How can a small helical protein grip a surface where greasy side chains lie among charged ones and exposed backbone? That was the problem at this site on a helix-turn-helix, type 11 domain protein from Bacillota. Leucine, valine, phenylalanine and methionine ran along a strand and its adjoining loop, with aspartates and glutamates nearby. Covering nonpolar groups generally pays, but polar groups that lose their water need new partners.

The target sequence was: MLSKTSRQLAIFHIFLCSTVIEVADIKHFIKTSPKTILRDIKELKNAGLIDVKFSRKEKGYIHKDNGNHCPFSVPVFSDNKAKNMHLEKLIRLATIMIGLRYHTEKPYYEDDSENQETCSSWYKNKFPNVSSRTRQRDFEELKKIEYCVEYDLYDKYYLVSFPMGLDDFRI

The starting design, a 72-residue minibinder with three helices, was: SKIKQLFEQLREVLKELAEDPAKSAEELVARSEDLVQQILEEADANHVVKDSVVAWFRNQLQIALAERRKRQ

The two are predicted to dock like this:
């Protein structure tokens, strides 16, 4: 059973990697109720991480901008502090997921730090005001959905791994 | 489906690359690249999804080659 955060990030991953997204496919993959999935989609929209609409023609959600699956739009915050903190956490973790996936800021060999970034250095440059304890928690959360960063003792660099997503569906 | 079969073949080639250092790395890499190209041609997907497949493939190739080095 995934935590609320990991479940919502798994749904985000599906939206990131798919052209058309059906609730039934999410339900099969994530193993939660349709009502929960719809609330998660709304929270992801409020975080500015997806901008989707339901298409009767495609029988599923489609991106409003077919060339940009994660717009990083302005988040819709409320007067509920806990809800706002949750949205901020989702935005941070989604940013890390995109960075890991597209190799824009990935870790390199530790012993050549002047010319390459370590995982910790990369994170600190991206999120300079976030504590190391939060960094550890972030990578533990991402590991729950198979976004992993591991140090390879043999080759002495960081290996990144992440899932393909719904490789059998509507690519 | 054809795409599903292509991904299954790709995963098997990557597994073979990782696990059998006696087989030609250049040949297995070339076969995996050909399978990715077939997936991209078969898929009627937008460029974001196609880029995601390529990014995933490059990552998987890096992992397979790292595992292969450990077995040599």

All structures and outcomes here were computed, with each verdict resting on a predicted interface rather than an experiment. Every trial mutated the best design so far, the incumbent.

The first trial put phenylalanine in place of Arg11, in the binder's first helix, and was predicted to bind far worse. Arginine had only grazed the target's Asp167, and the mutant could not be placed reliably on the target. Losing a positive charge beside an acidic patch may have mattered, though so faint a contact hardly explains so large a drop.

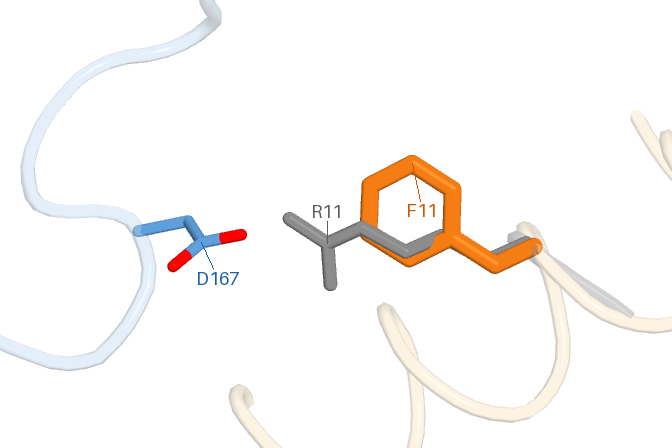
Phenylalanine (orange, new) in place of Arg11 (gray, old), laid onto the earlier pose, with Asp167 in the blue used for target residues. In every panel, a dashed line is a polar contact in that particular model; the text counts only contacts that most of the models share.

With histidine in place of Asn59, in the third helix, the modelled interaction became much weaker. Asparagine had hydrogen-bonded to the backbone of the target's Val160 and rested against its Phe162. No convincing binding arrangement emerged for histidine, suggesting that the starting interface did not readily accommodate the ring.

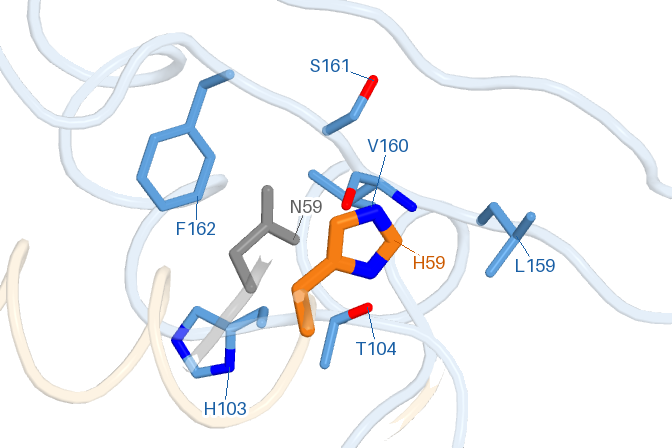
Histidine in place of Asn59, near target residues including Val160 and Phe162.

Glutamate in place of Arg69, toward the end of the same helix, was predicted to diminish binding sharply. Arginine had formed a salt bridge with the target's Asp155 and a hydrogen bond with its Tyr157. The mutant's placement was uncertain, plausibly because the charge reversal set one carboxylate against another.

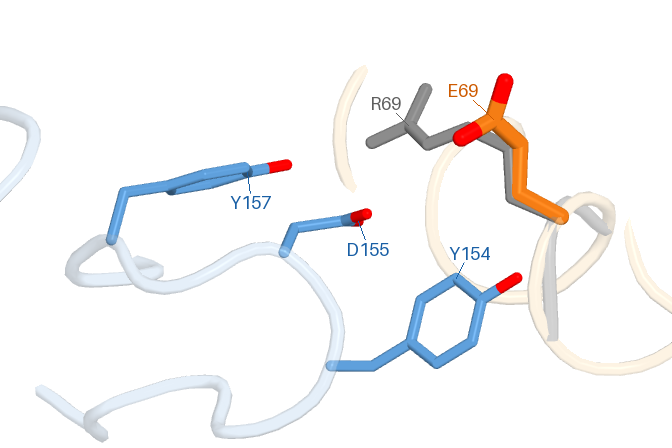
Glutamate in place of Arg69, laid onto the earlier pose beside target Tyr154, Asp155 and Tyr157.

Methionine in place of Ile63, also in the third helix, weakened the modelled interaction. Both side chains lay against the target's Ser161, and the binder's Arg58 even gained a salt bridge to target Glu105. These contacts did not account for the loss.

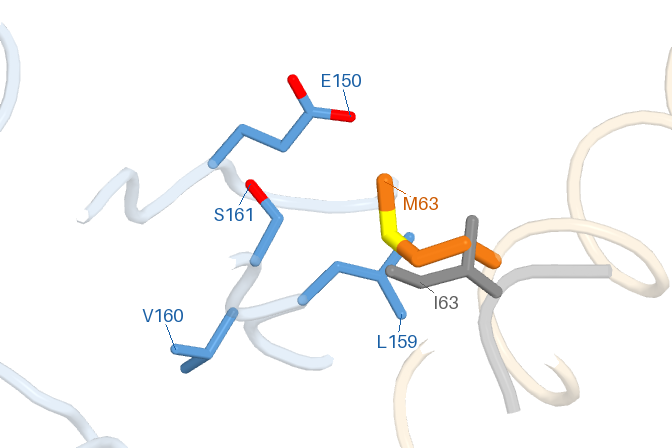
Methionine in place of Ile63, with target Glu150, Leu159, Val160 and Ser161.

In the second helix, valine in place of Ala45 was predicted to be very damaging. Alanine had nestled against the target's Ile171, whereas valine found no lasting partner and the binder adopted a different pose. A branched side chain may have been too bulky where a methyl group had fitted.

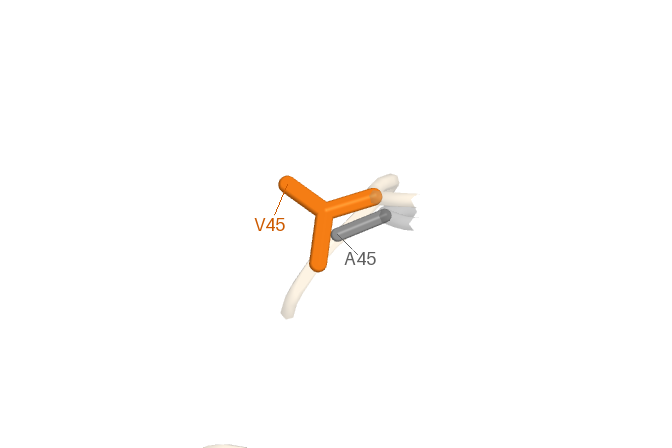
Valine in place of Ala45, with the old binder laid onto the new pose and no target residue near enough to draw.

The design with glutamate in place of Lys70, late in the third helix, was predicted to bind much worse. Lysine had paired with the target's Asp152 and leaned on its Tyr154, and the mutant had no dependable pose. As at position 69, repulsion from an aspartate was a likely cause.

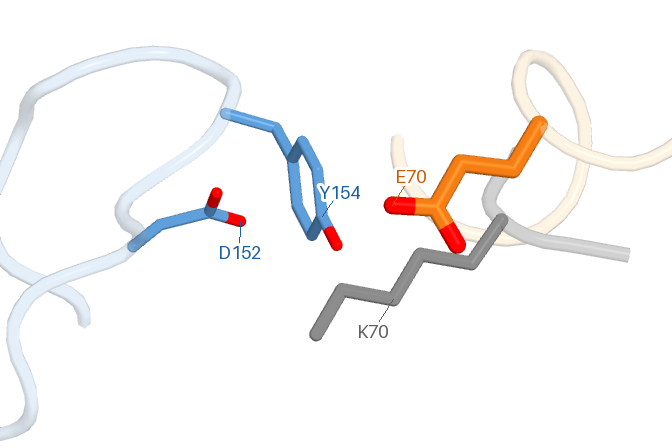
Glutamate in place of Lys70, with target Asp152 and Tyr154.

Threonine in place of Lys4, in the first helix, made the modelled interaction far weaker. Lysine had lain against the target's Asp168, and with threonine the arrangement of the complex became doubtful. A long, positive side chain probably suited that acidic neighbour better than a short, neutral one.

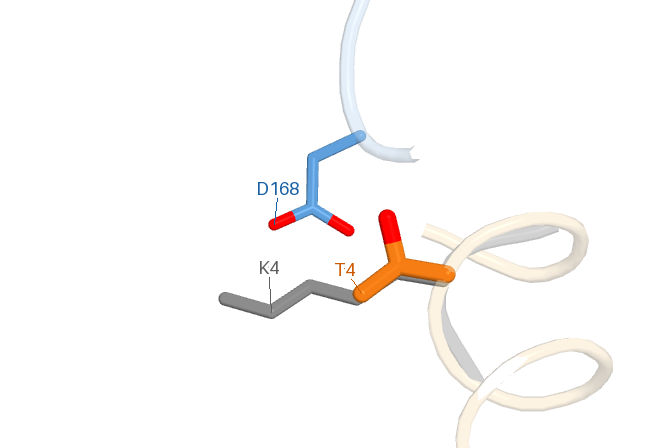
Threonine in place of Lys4, laid onto the earlier pose beside target Asp168.

Arginine in place of His47, in the loop between the second and third helices, was predicted to boost binding. Histidine had touched the target's Gly67, while arginine held no consistent contact. The gains appeared elsewhere: binder Val29 met target Tyr108, and target Tyr109 acquired a hydrogen bond from binder Glu33 and a contact with binder Arg58. The benefit therefore seemed indirect. This design became the incumbent.

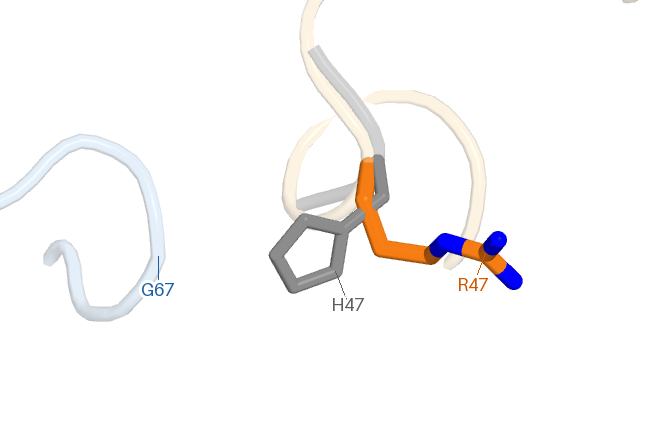
Arginine in place of His47, with target Gly67.

On that background, glutamate in place of Asn59 greatly diminished predicted binding. Asparagine had still bonded to the backbone of target Val160 and sat against both Val160 and Phe162; the mutant gave no trustworthy complex. A carboxylate is costly to strip of water and cannot donate hydrogen bonds to backbone carbonyls, so its charge was a plausible culprit.

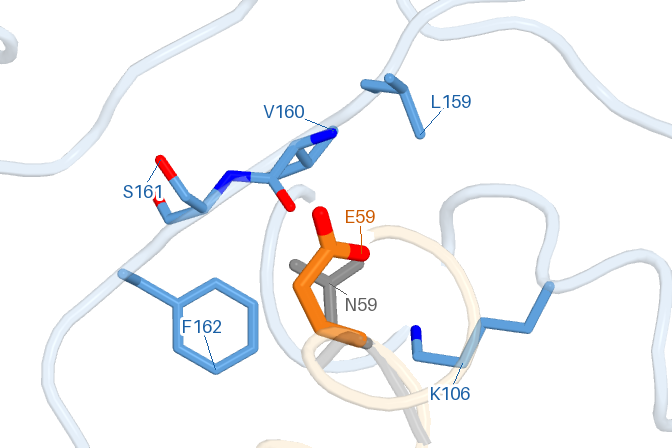
Glutamate in place of Asn59, laid onto the earlier pose near target Lys106, Val160 and Phe162.

The next trial combined asparagine in place of Val49 in the loop with lysine in place of Gln62 and serine in place of Ala66 in the third helix. The modelled interaction got stronger. Valine had contacted the target's Ser18 and Ile171; asparagine kept Ser18 and settled against target Cys17, making a backbone-to-backbone hydrogen bond with it. Glutamine had lain along target Lys106, Pro107 and Tyr108, bonding to the last one's backbone, whereas lysine kept Pro107 and bonded to target Thr104 and the Glu105 backbone. Serine preserved alanine's contact with target Leu159 and added a hydrogen bond to Asp152.

The pose also shifted. Binder Arg47 now made a backbone hydrogen bond with target Thr19, a contact with Val20 and a salt bridge with Glu22. Meanwhile binder Ala43 left target Ile171, and binder Asn46 lost its bonds to target His69 and the Asn66 backbone. No single mutation could claim the credit, and all three were carried forward.

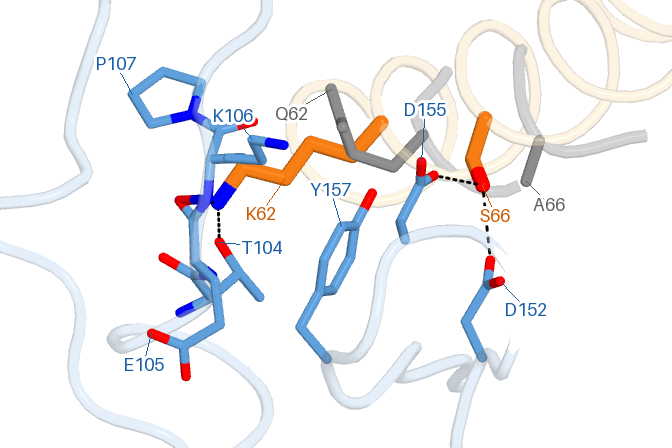
Lysine in place of Gln62 and serine in place of Ala66, with target residues including Thr104, Glu105, Pro107 and Asp152.

Tyrosine in place of Trp56, in the third helix, was predicted to be tolerated, with no clear gain. Tryptophan had covered the target's Phe162 and Met164; tyrosine covered Pro163 and Met164, while binder Lys62 lost its bond to target Thr104. Either aromatic ring apparently suited this nonpolar patch, and the incumbent kept tryptophan.

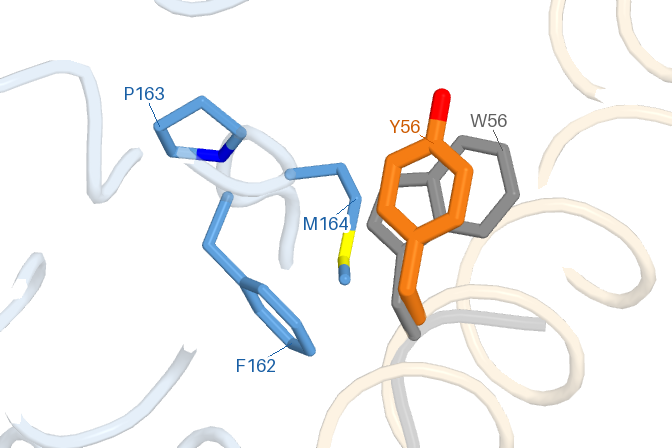
Tyrosine in place of Trp56, with target Phe162, Pro163 and Met164.

Predicted binding stayed about level with arginine in place of Lys62. Lysine's contacts with target Thr104, Glu105 and Pro107 gave way to contacts with Tyr108 and Tyr109, including a backbone hydrogen bond to the latter, and binder Ser66 lost touch with target Leu159. One grip on this target loop seemed as good as the other, so lysine stayed.

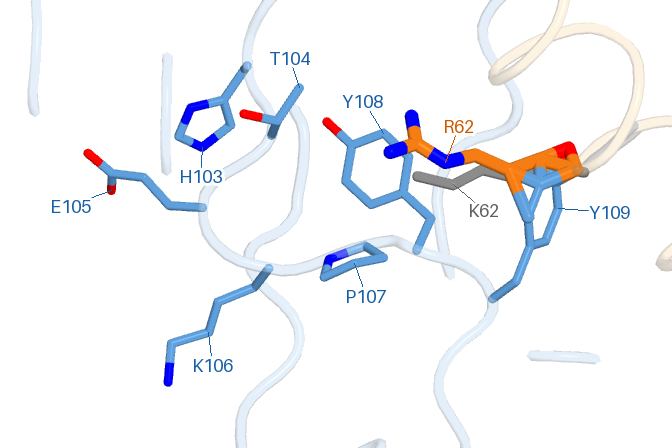
Arginine in place of Lys62, with the target stretch from His103 to Tyr109.

Asparagine in place of Glu33, in the second helix, left the modelled interaction essentially unchanged. In the incumbent's shifted pose, glutamate no longer had a steady partner on the target, and asparagine found none either. The mutation was not retained.

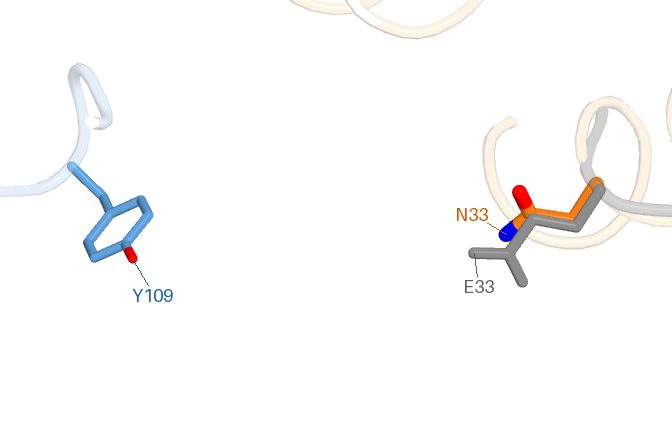
Asparagine in place of Glu33, with target Tyr109.

Leucine in place of Asn59 was predicted to bind about as well as the incumbent. It gave up the hydrogen bond to the target's Val160 backbone but fitted against Glu105, Val160 and Phe162, while binder Lys62 lost its bond to target Thr104. Extra packing may have offset the missing bonds, which were evidently dispensable on this background. The incumbent stood.

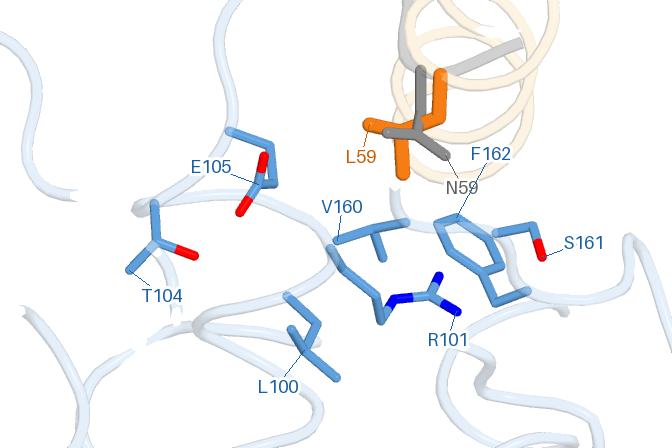
Leucine in place of Asn59, among target residues including Glu105, Val160 and Phe162.

Three third-helix mutations then came together: tyrosine in place of Ala55, tryptophan in place of Asn59 and serine in place of Lys62. Their net predicted effect was neutral. Tyrosine, like alanine, touched the target's Tyr102. Tryptophan traded the backbone bond at target Val160 for one at Leu100 and spread over Leu159, Val160 and Phe162. Serine lost lysine's hydrogen bonds and merely brushed target Lys106 and Leu159, and binder Ser66 parted from that leucine. Gains and losses may have cancelled, and none of the three was kept.

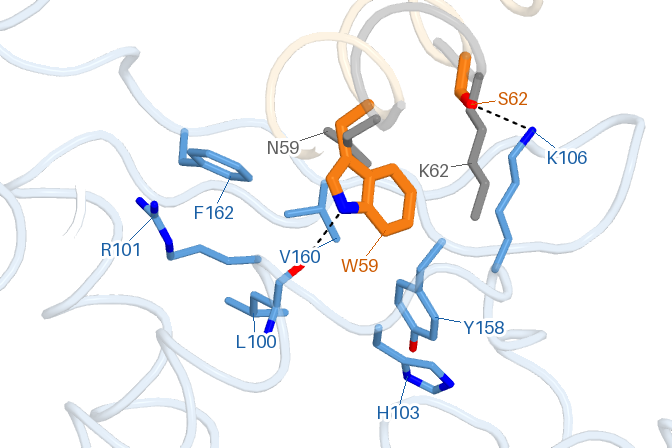
Tryptophan in place of Asn59 and serine in place of Lys62, with target residues including Leu100, Lys106, Val160 and Phe162.

Histidine in place of Asn59, now tried on the current incumbent, was predicted to be advantageous. Where asparagine had bonded to the target's Val160 backbone, histidine bonded to the backbones of Leu100 and Arg101 while resting on Val160 and Phe162. Binder Ile63 gained a contact with target Leu159, although binder Lys62 let go of target Thr104 and Pro107. A ring with polar nitrogens can pack and hydrogen-bond at once, which probably suited this spot. The same mutation had been very damaging in the prediction for the starting design, so the intervening mutations and shifted pose presumably made the difference. His59 joined the incumbent.

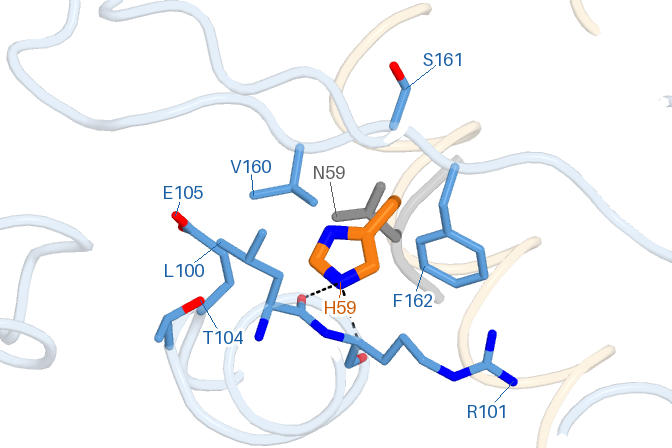
Histidine in place of Asn59, among target residues including Leu100, Arg101, Val160 and Phe162.

Alanine in place of Ser66, a return to the starting residue, made little difference to predicted binding. The hydrogen bond to target Asp152 disappeared while the contact with Leu159 remained, suggesting that the hydroxyl contributed little here. Serine stayed in the incumbent.

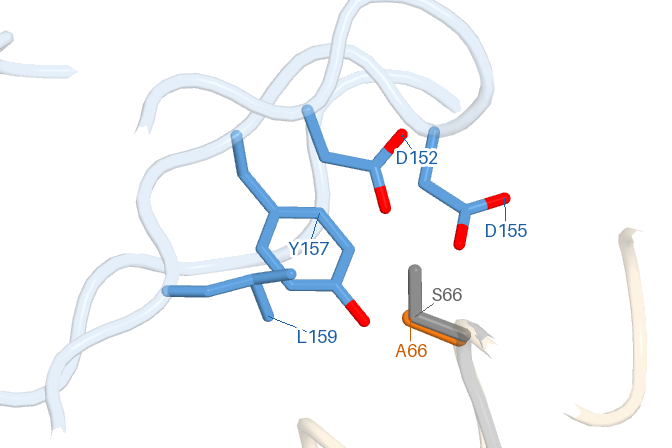
Alanine in place of Ser66, with target Asp152, Asp155, Tyr157 and Leu159.

With methionine in place of Arg69, the modelled interaction was about as strong as before. Arginine's salt bridge to target Asp155 and hydrogen bond to Tyr157 vanished, and methionine made no persistent contact. This hinted that glutamate's earlier harm came from repulsion more than from the lost bonds, although the backgrounds differed. Arginine was retained.

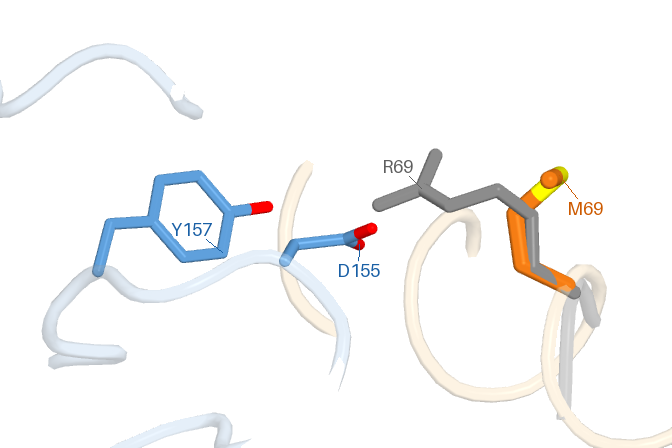
Methionine in place of Arg69, with target Asp155 and Tyr157.

The best design overall carried Arg47, Asn49, His59, Lys62 and Ser66 as its mutations. It was predicted to bind far better than the start, with a confidently modelled interface.

Its sequence was: SKIKQLFEQLREVLKELAEDPAKSAEELVARSEDLVQQILEEADANRVNKDSVVAWFRHQLKIALSERRKRQ

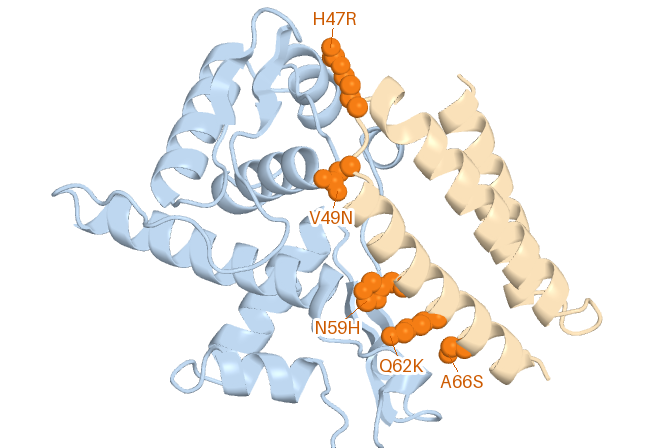
The final complex, with the target in pale blue, the binder in pale orange and side chains that differ from the start as orange spheres.

The predictions favored a binder whose third helix covered the target's stretch from Leu159 to Met164. That meant an aromatic at binder position 56, either tryptophan or tyrosine, supported by nonpolar Phe7, Val53 and Ile63. Position 59 did best with histidine, which combined packing with bonds to target backbone, but only on the later background, where leucine was also tolerated. Binder Ser52 bonded to target Arg101 and the Leu16 backbone, and the binder's loop residues Arg47 and Asn49 paired with the target backbone at Thr19 and Cys17. Position 66 accepted either serine or alanine, and position 62 either lysine or arginine.

Around that core, the favored design faced target acids with positive side chains at positions 11, 47, 62 and 69, though not every salt bridge was needed. The predictions argued most consistently against glutamate at binder positions 59, 69 and 70. On the starting design, they also disfavored threonine at 4, phenylalanine at 11, valine at 45 and methionine at 63, verdicts that might change with the surrounding sequence, as histidine's did.